Scientist: How does a small protein grip a surface where exposed aromatic and aliphatic side chains lie among charged ones? That is the problem posed by this PRC-barrel domain-containing protein from Nitrososphaerota.

The target is MDWKEISNSKKVVRASDQRLCGNVFAEYNENIIVIQGVEIKSREYMIPKSKVDHYDGKEVYLSIPYDKLSEFDF

Our starting minibinder is GKKFIFNAEPKKDPEGNLLLVAKALLEDPSIGPEEYAVFGALLEDLEEAKRELREALLAGFLFVPLIFPVEDPEKAIKELQEIVEEVAQ

Backbone model:
Amino acid sequence: MDWKEISNSKKVVRASDQRLCGNVFAEYNENIIVIQGVEIKSREYMIPKSKVDHYDGKEVYLSIPYDKLSEFDF
Amino acid sequence: GKKFIFNAEPKKDPEGNLLLVAKALLEDPSIGPEEYAVFGALLEDLEEAKRELREALLAGFLFVPLIFPVEDPEKAIKELQEIVEEVAQ
């Protein structure tokens, strides 16, 4: 998986139920940081790379549903 | 002068290392949300964060999130706030 391309291009992230989670902000150790929103109230998630199901060349798809995204708030 | 909203919070990574998550947002209502960019990479330290923040605000980015390792978050927040105030003049 090309994590440099994904983070440099700020690729869109979707949950396993395909709901929009945000954009990849950066690679961080064994995690990715995802930012949801472009405002002061934006949320940041620290998502283990092991929770990424696949990258289709355009978007990143997680193996977790949107409703569990809050478990990765940091 | 320009006006910005600034927020910063210390956060811990899964191993307990301290990161600062700082965000600056341009308050100009004549600039719509279509003219923003997600700026950033994980930055290495406060000095890089200060330089990147100044450059992004001077360049007119609407939303500038910064994340970087920090030892003294209160000092870092104060120094970043000073950059925002300086650019806002």
């Amino acid at each position: 998986m090309d994590w440099k391309e994904i983070s440099n291009s700020k690729k869109v992230v979707r949950a396993s139920d395909q709901r929009l989670c945000g954009n990849v902000f950066a690679e961080y150790n064994e995690n990715i940081i995802v930012i949801q929103g472009v405002e002061i109230k934006s949320r940041e998630y620290m998502i283990p790379k092991s929770k990424v199901d696949h990258y289709d060349g355009k978007e990143v798809y997680l193996s977790i549903p949107y409703d569990k995204l809050s478990e990765f708030d940091f | 002068g320009k006006k910005f909203i600034f927020n910063a919070e210390p956060k811990k990574d899964p191993e307990g290392n301290l990161l600062l998550v700082a965000k600056a947002l341009l308050e100009d209502p004549s600039i719509g949300p279509e003219e923003y960019a997600v700026f950033g990479a994980l930055l290495e330290d406060l000095e890089e964060a200060k330089r990147e923040l100044r450059e992004a605000l001077l360049a007119g980015f609407l939303f500038v999130p910064l994340i970087f390792p920090v030892e003294d978050p209160e000092k870092a927040i104060k120094e970043l706030q000073e950059i925002v105030e300086e650019v806002a003049q």

Colleague: Every structure and outcome here is computed, with no experimental confirmation. Each variant is compared with the baseline, the best design so far.

Scientist: The binder's Gly40, in strand 3, makes a backbone hydrogen bond to target Lys10. Does Gly40→Pro make it a better binder?

Colleague: Yes, the prediction improves, and this becomes the baseline. Proline, lacking an amide hydrogen, loses that bond and only grazes target Lys10 and Phe25. But binder Phe39 now rests against both and against target Ile35, which may more than compensate.

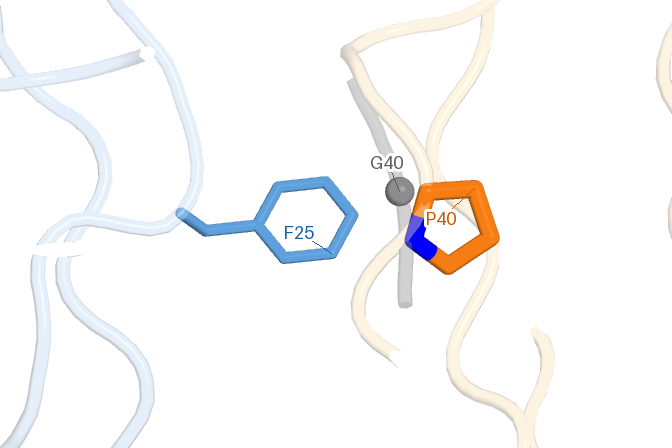
Gly40→Pro near target Phe25, with the old side chain gray, the new one orange and target residues blue. In every panel, a dashed line is a polar contact in that particular model; the description keeps to bonds found in a majority of the models.

Scientist: Ile5 in strand 1 lies against target Ile40, and loop residue Pro14 against target Met46. Do Ile5→Val and Pro14→Val weaken binding?

Colleague: Yes, predicted binding is far weaker. Val5 still reaches target Ile40, but Val14 has no stable partner. Losing proline's rigidity and its contact could be responsible, though the swaps aren't separated.

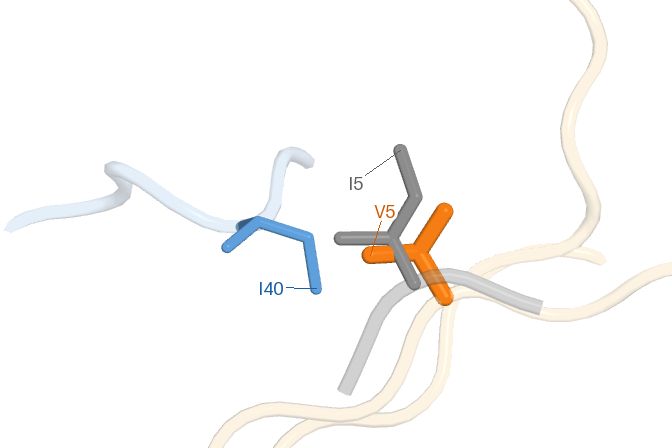
Ile5→Val beside target Ile40.

Scientist: Phe63 in strand 4 touches target Ile35, Val38 and Glu39. Would Phe63→Tyr make binding worse or better?

Colleague: Worse, as modelled. Tyrosine gains a hydrogen bond to target Ser42 but loses target Ile35. Perhaps accommodating the hydroxyl costs more nonpolar contact than the bond repays.

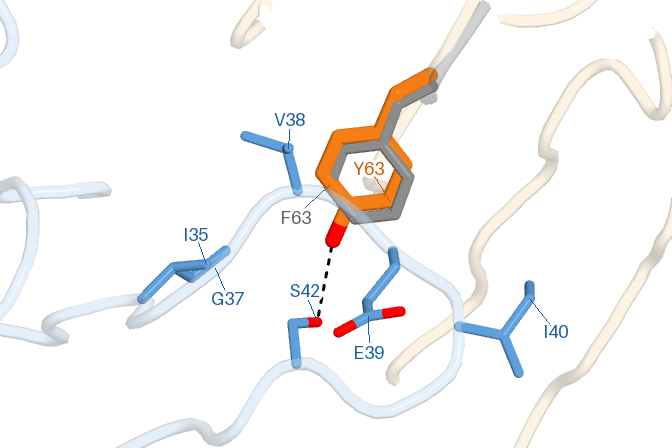
Phe63→Tyr among target Ile35, Val38, Glu39 and Ser42.

Scientist: Asn17 in strand 2 only brushes target Tyr28. So if I introduce Asn17→Asp, does binding go down?

Colleague: Yes, it is predicted to drop sharply, and no reliable bound arrangement emerges. So light a contact doesn't explain that. Asparagine may help shape the binder locally.

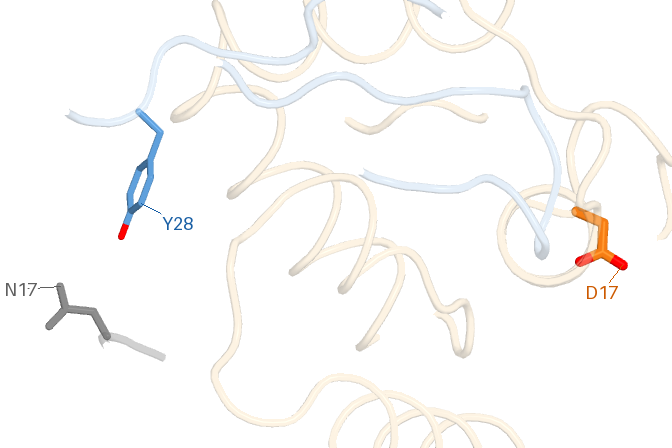
Asn17→Asp near target Tyr28, overlaid on the baseline's pose.

Scientist: Ala24, also in strand 2, hardly meets target Ile40. Does Ala24→Tyr improve binding?

Colleague: No, it is computed to be worse. The large ring makes just as little contact with the target, so the interface offers no clear explanation.

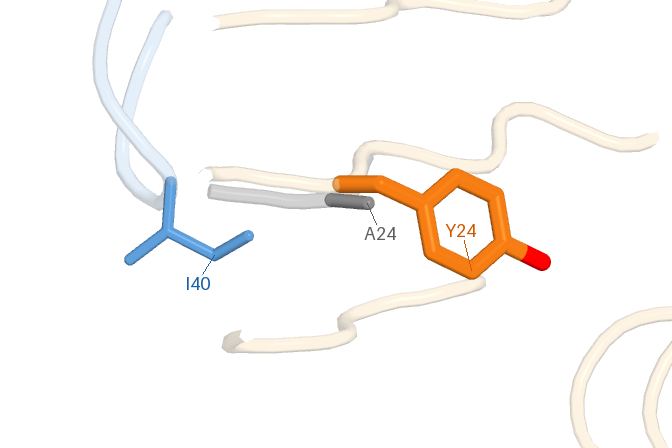
Ala24→Tyr near target Ile40.

Scientist: Phe39 in strand 3 currently covers target Lys10, Phe25 and Ile35. Does Phe39→Asp make a weaker binder?

Colleague: Yes, weaker in the prediction. Aspartate keeps no consistent contact, even with the lysine. A short, charged group is probably a poor cover for that mostly greasy patch.

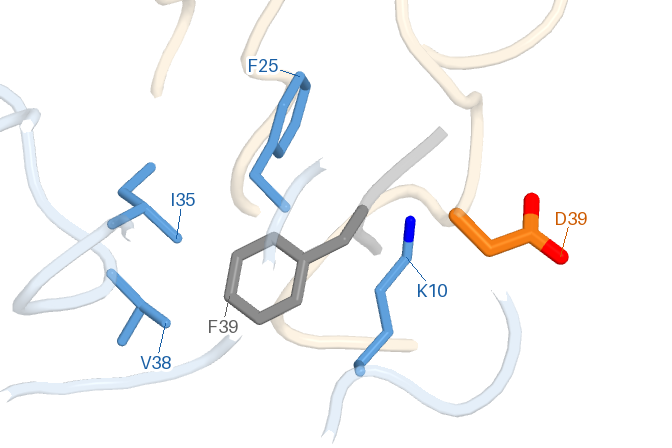
Phe39→Asp with target Lys10, Phe25, Ile35 and Val38.

Scientist: Ile67 in strand 4 sits against target Phe25 and Ile33. Would Ile67→Phe hurt or help?

Colleague: It is predicted to hurt badly. The ring keeps both partners and also reaches target Glu44 and Phe74. Touching more needn't mean fitting better, and the bulk may crowd a space that suits isoleucine.

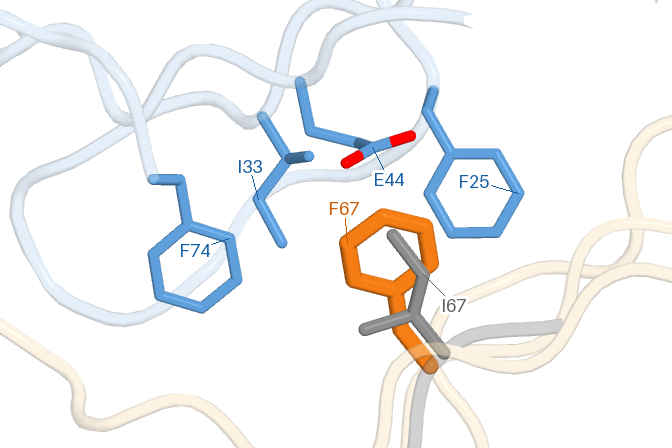
Ile67→Phe among target Phe25, Ile33, Glu44 and Phe74.

Scientist: Leu42 in strand 3 contacts target Ala26 and Tyr28. If I introduce Leu42→Gly, does binding fall?

Colleague: Yes, modelled binding falls. Both contacts disappear, and binder Phe39 loses target Ile35. Glycine probably leaves a gap and may loosen the strand.

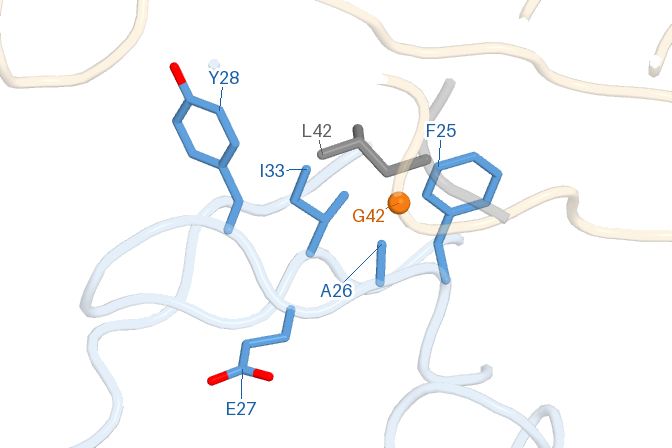
Leu42→Gly opposite target Phe25, Ala26 and Tyr28.

Scientist: Loop residue Ala37 touches target Val38, while Pro65 in strand 4 lies on target Phe25 and Ile35. Do Ala37→Lys and Pro65→Glu make a better binder?

Colleague: Yes, a better one by prediction, and both enter the baseline. Lys37 has no lasting target contact. Glu65 keeps proline's partners and hydrogen bonds to target Ser42, despite the like charge of target Glu44 nearby. Binder Phe63 also shifts from target Val38 to Ile40. The new bond may help, but neither swap can be credited alone.

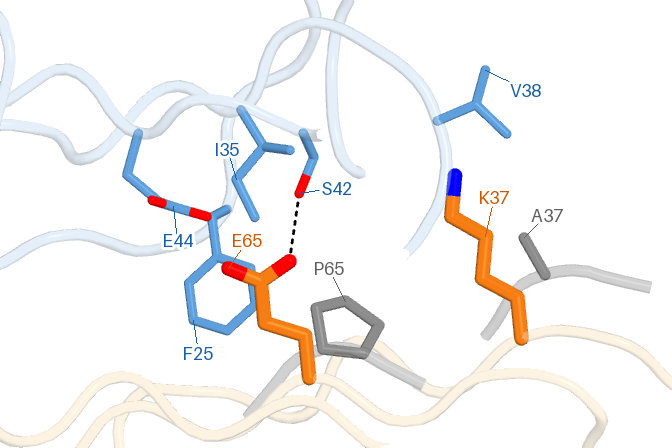
Pro65→Glu and Ala37→Lys with target Phe25, Ile35, Val38, Ser42 and Glu44.

Scientist: Lys23 in strand 2 hydrogen bonds to target Ile40's backbone and to Ser42, and forms a salt bridge with target Glu44. Glu65 has the contacts you just described. Do Lys23→Asn and Glu65→Ala weaken binding?

Colleague: Yes, the computed loss is large. Both shorter side chains only skim their former partners. Dismantling the polar network around target Ser42 is a likely cause, though each swap's share is unknown.

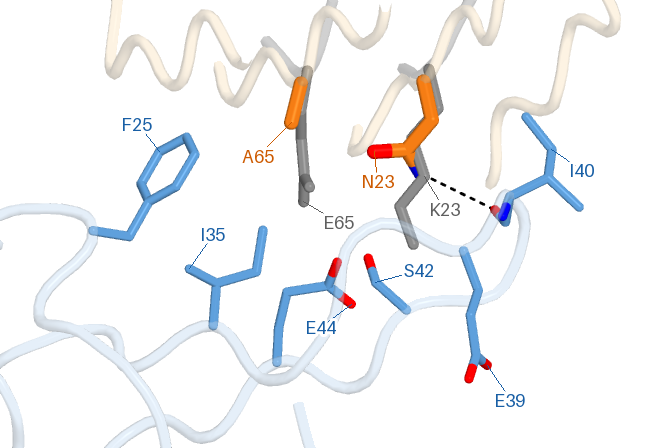
Lys23→Asn and Glu65→Ala with target Phe25, Ile35, Ile40, Ser42 and Glu44.

Scientist: Pro40 makes only glancing contact with target Lys10 and Phe25. Would going back, with Pro40→Gly, be worse or better?

Colleague: Better, in the model, so glycine rejoins the baseline. The backbone hydrogen bond to target Lys10 returns, and binder Tyr36 gains one to target Val38's backbone. Proline won earlier, so the preference apparently depends on context, here the arrival of Lys37 and Glu65.

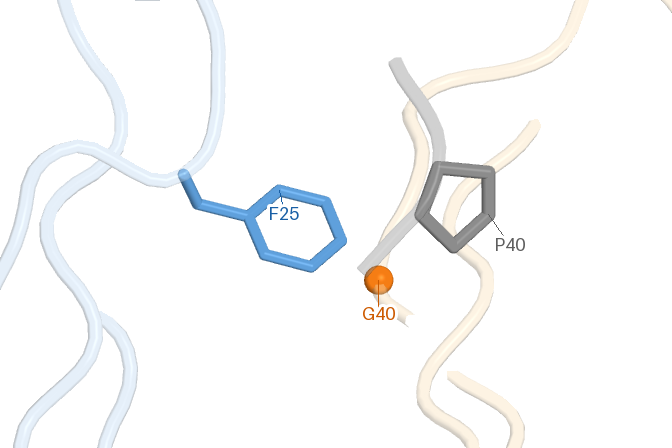
Pro40→Gly near target Phe25.

Scientist: Asp13 in strand 1 leans on target Tyr28 and hydrogen bonds to it. With Asp13→Asn, does binding go down?

Colleague: Yes, it is expected to drop. Asparagine keeps both interactions, so contacts alone don't account for it. A charged carboxylate may simply accept that hydrogen bond more strongly.

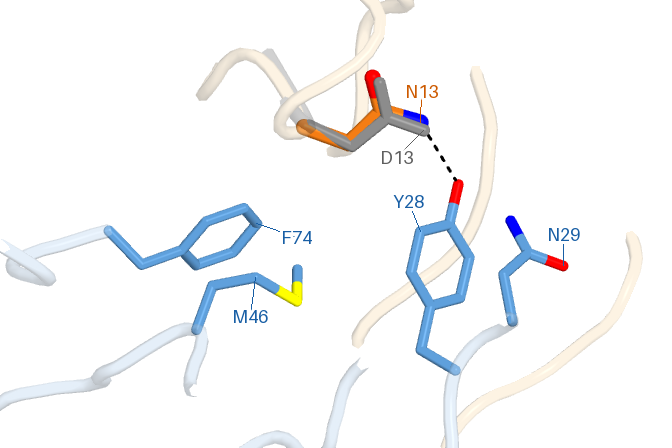
Asp13→Asn with target Tyr28, Asn29, Met46 and Phe74.

Scientist: Loop residue Tyr36 rests on target Val38 and has that new bond to its backbone. Does Tyr36→Phe improve binding?

Colleague: No, the prediction is about the same, and tyrosine stays. The ring contact survives without the hydrogen bond, suggesting that the hydroxyl adds little.

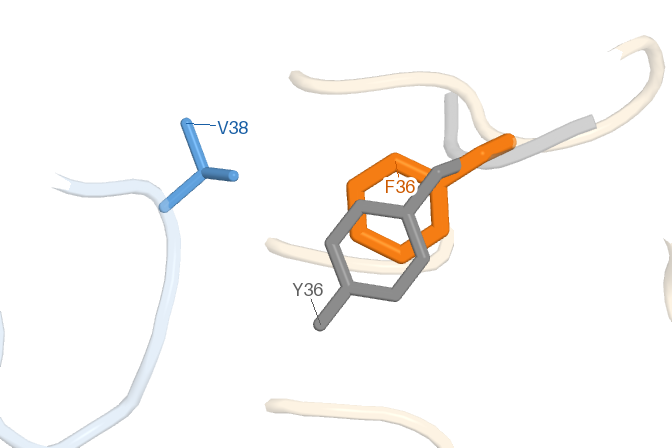
Tyr36→Phe beside target Val38.

Scientist: Back to Asn17, at the fringe of target Tyr28. Does Asn17→Ile make a weaker binder?

Colleague: Yes, far weaker as computed, with no trustworthy placement on the target. A charged and a nonpolar replacement both fare badly, hinting that asparagine's amide or backbone preferences support the binder's shape.

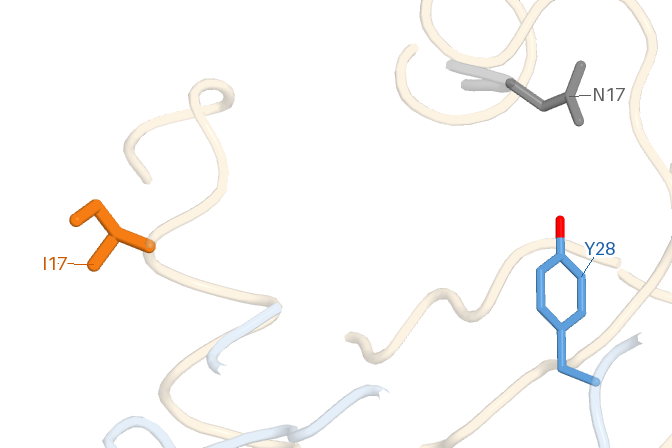
Asn17→Ile near target Tyr28, overlaid on the baseline's pose.

Scientist: Ala41 in strand 3 scarcely reaches target Phe25. Would Ala41→Val be worse or better?

Colleague: Neither, as predicted, so alanine stays. Valine is just as marginal there. Binder Tyr36 trades target Val38 for Glu39, apparently an even exchange.

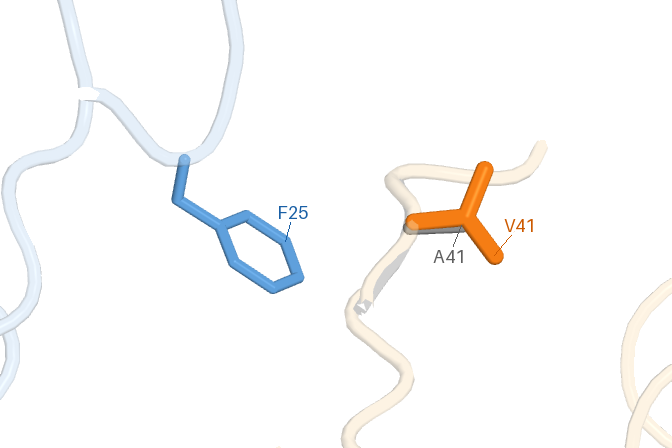
Ala41→Val near target Phe25.

Scientist: Asp13 bonds to target Tyr28, and Pro14 sits on target Met46. If I introduce Asp13→Tyr and Pro14→Tyr, does binding go down?

Colleague: Yes, predicted binding plunges, and the model finds no dependable pose. Two bulky rings may disrupt the turn and its contacts, but we can't assign the loss to either one.

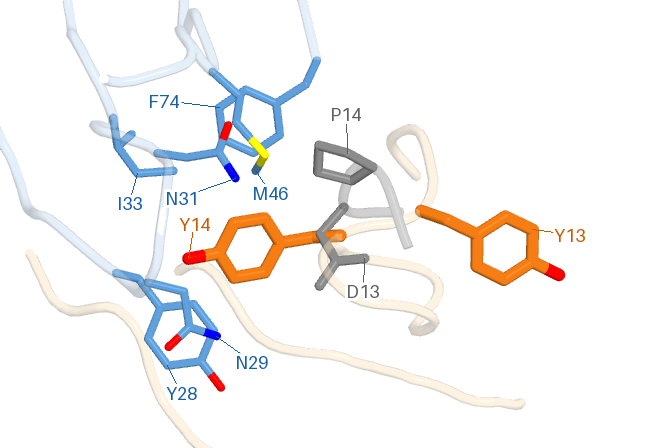
Asp13→Tyr and Pro14→Tyr with target Tyr28, Asn29, Met46 and Phe74.

Scientist: Which design comes out best overall?

Colleague: The one carrying Ala37→Lys and Pro65→Glu, with Gly40 restored. It is predicted to bind far better than the start, with a confidently modelled interface.

Its sequence is GKKFIFNAEPKKDPEGNLLLVAKALLEDPSIGPEEYKVFGALLEDLEEAKRELREALLAGFLFVELIFPVEDPEKAIKELQEIVEEVAQ

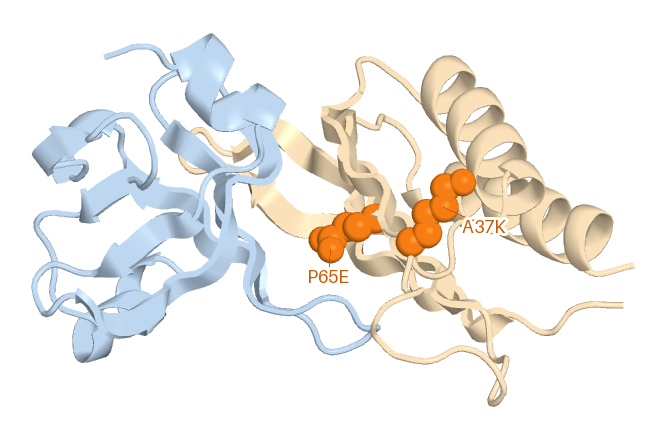
The final complex, with the target pale blue, the binder pale orange and side chains differing from the start as orange spheres.

Scientist: So what does this target want from a binder?

Colleague: The predictions favor well-fitted nonpolar side chains: binder Ile67 on target Phe25 and Ile33, Leu42 on target Ala26 and Tyr28, and Phe63 along the target's Val38 to Ile40 loop. They favor binder Lys23 and Glu65, long polar residues that meet at target Ser42, and a carboxylate at binder position 13 for target Tyr28. Glu65 comes paired with Lys37, and in that setting Gly40 is preferred. Keep the binder's Asn17 despite its faint contact, and probably Pro14, though it is only ever swapped alongside another residue.

Binder positions 36 and 41 tolerate the conservative swaps tried. The predictions argue against larger rings at 24 and 67, a hydroxyl at 63, aspartate at 39, glycine at 42, and shortening 23 and 65 together.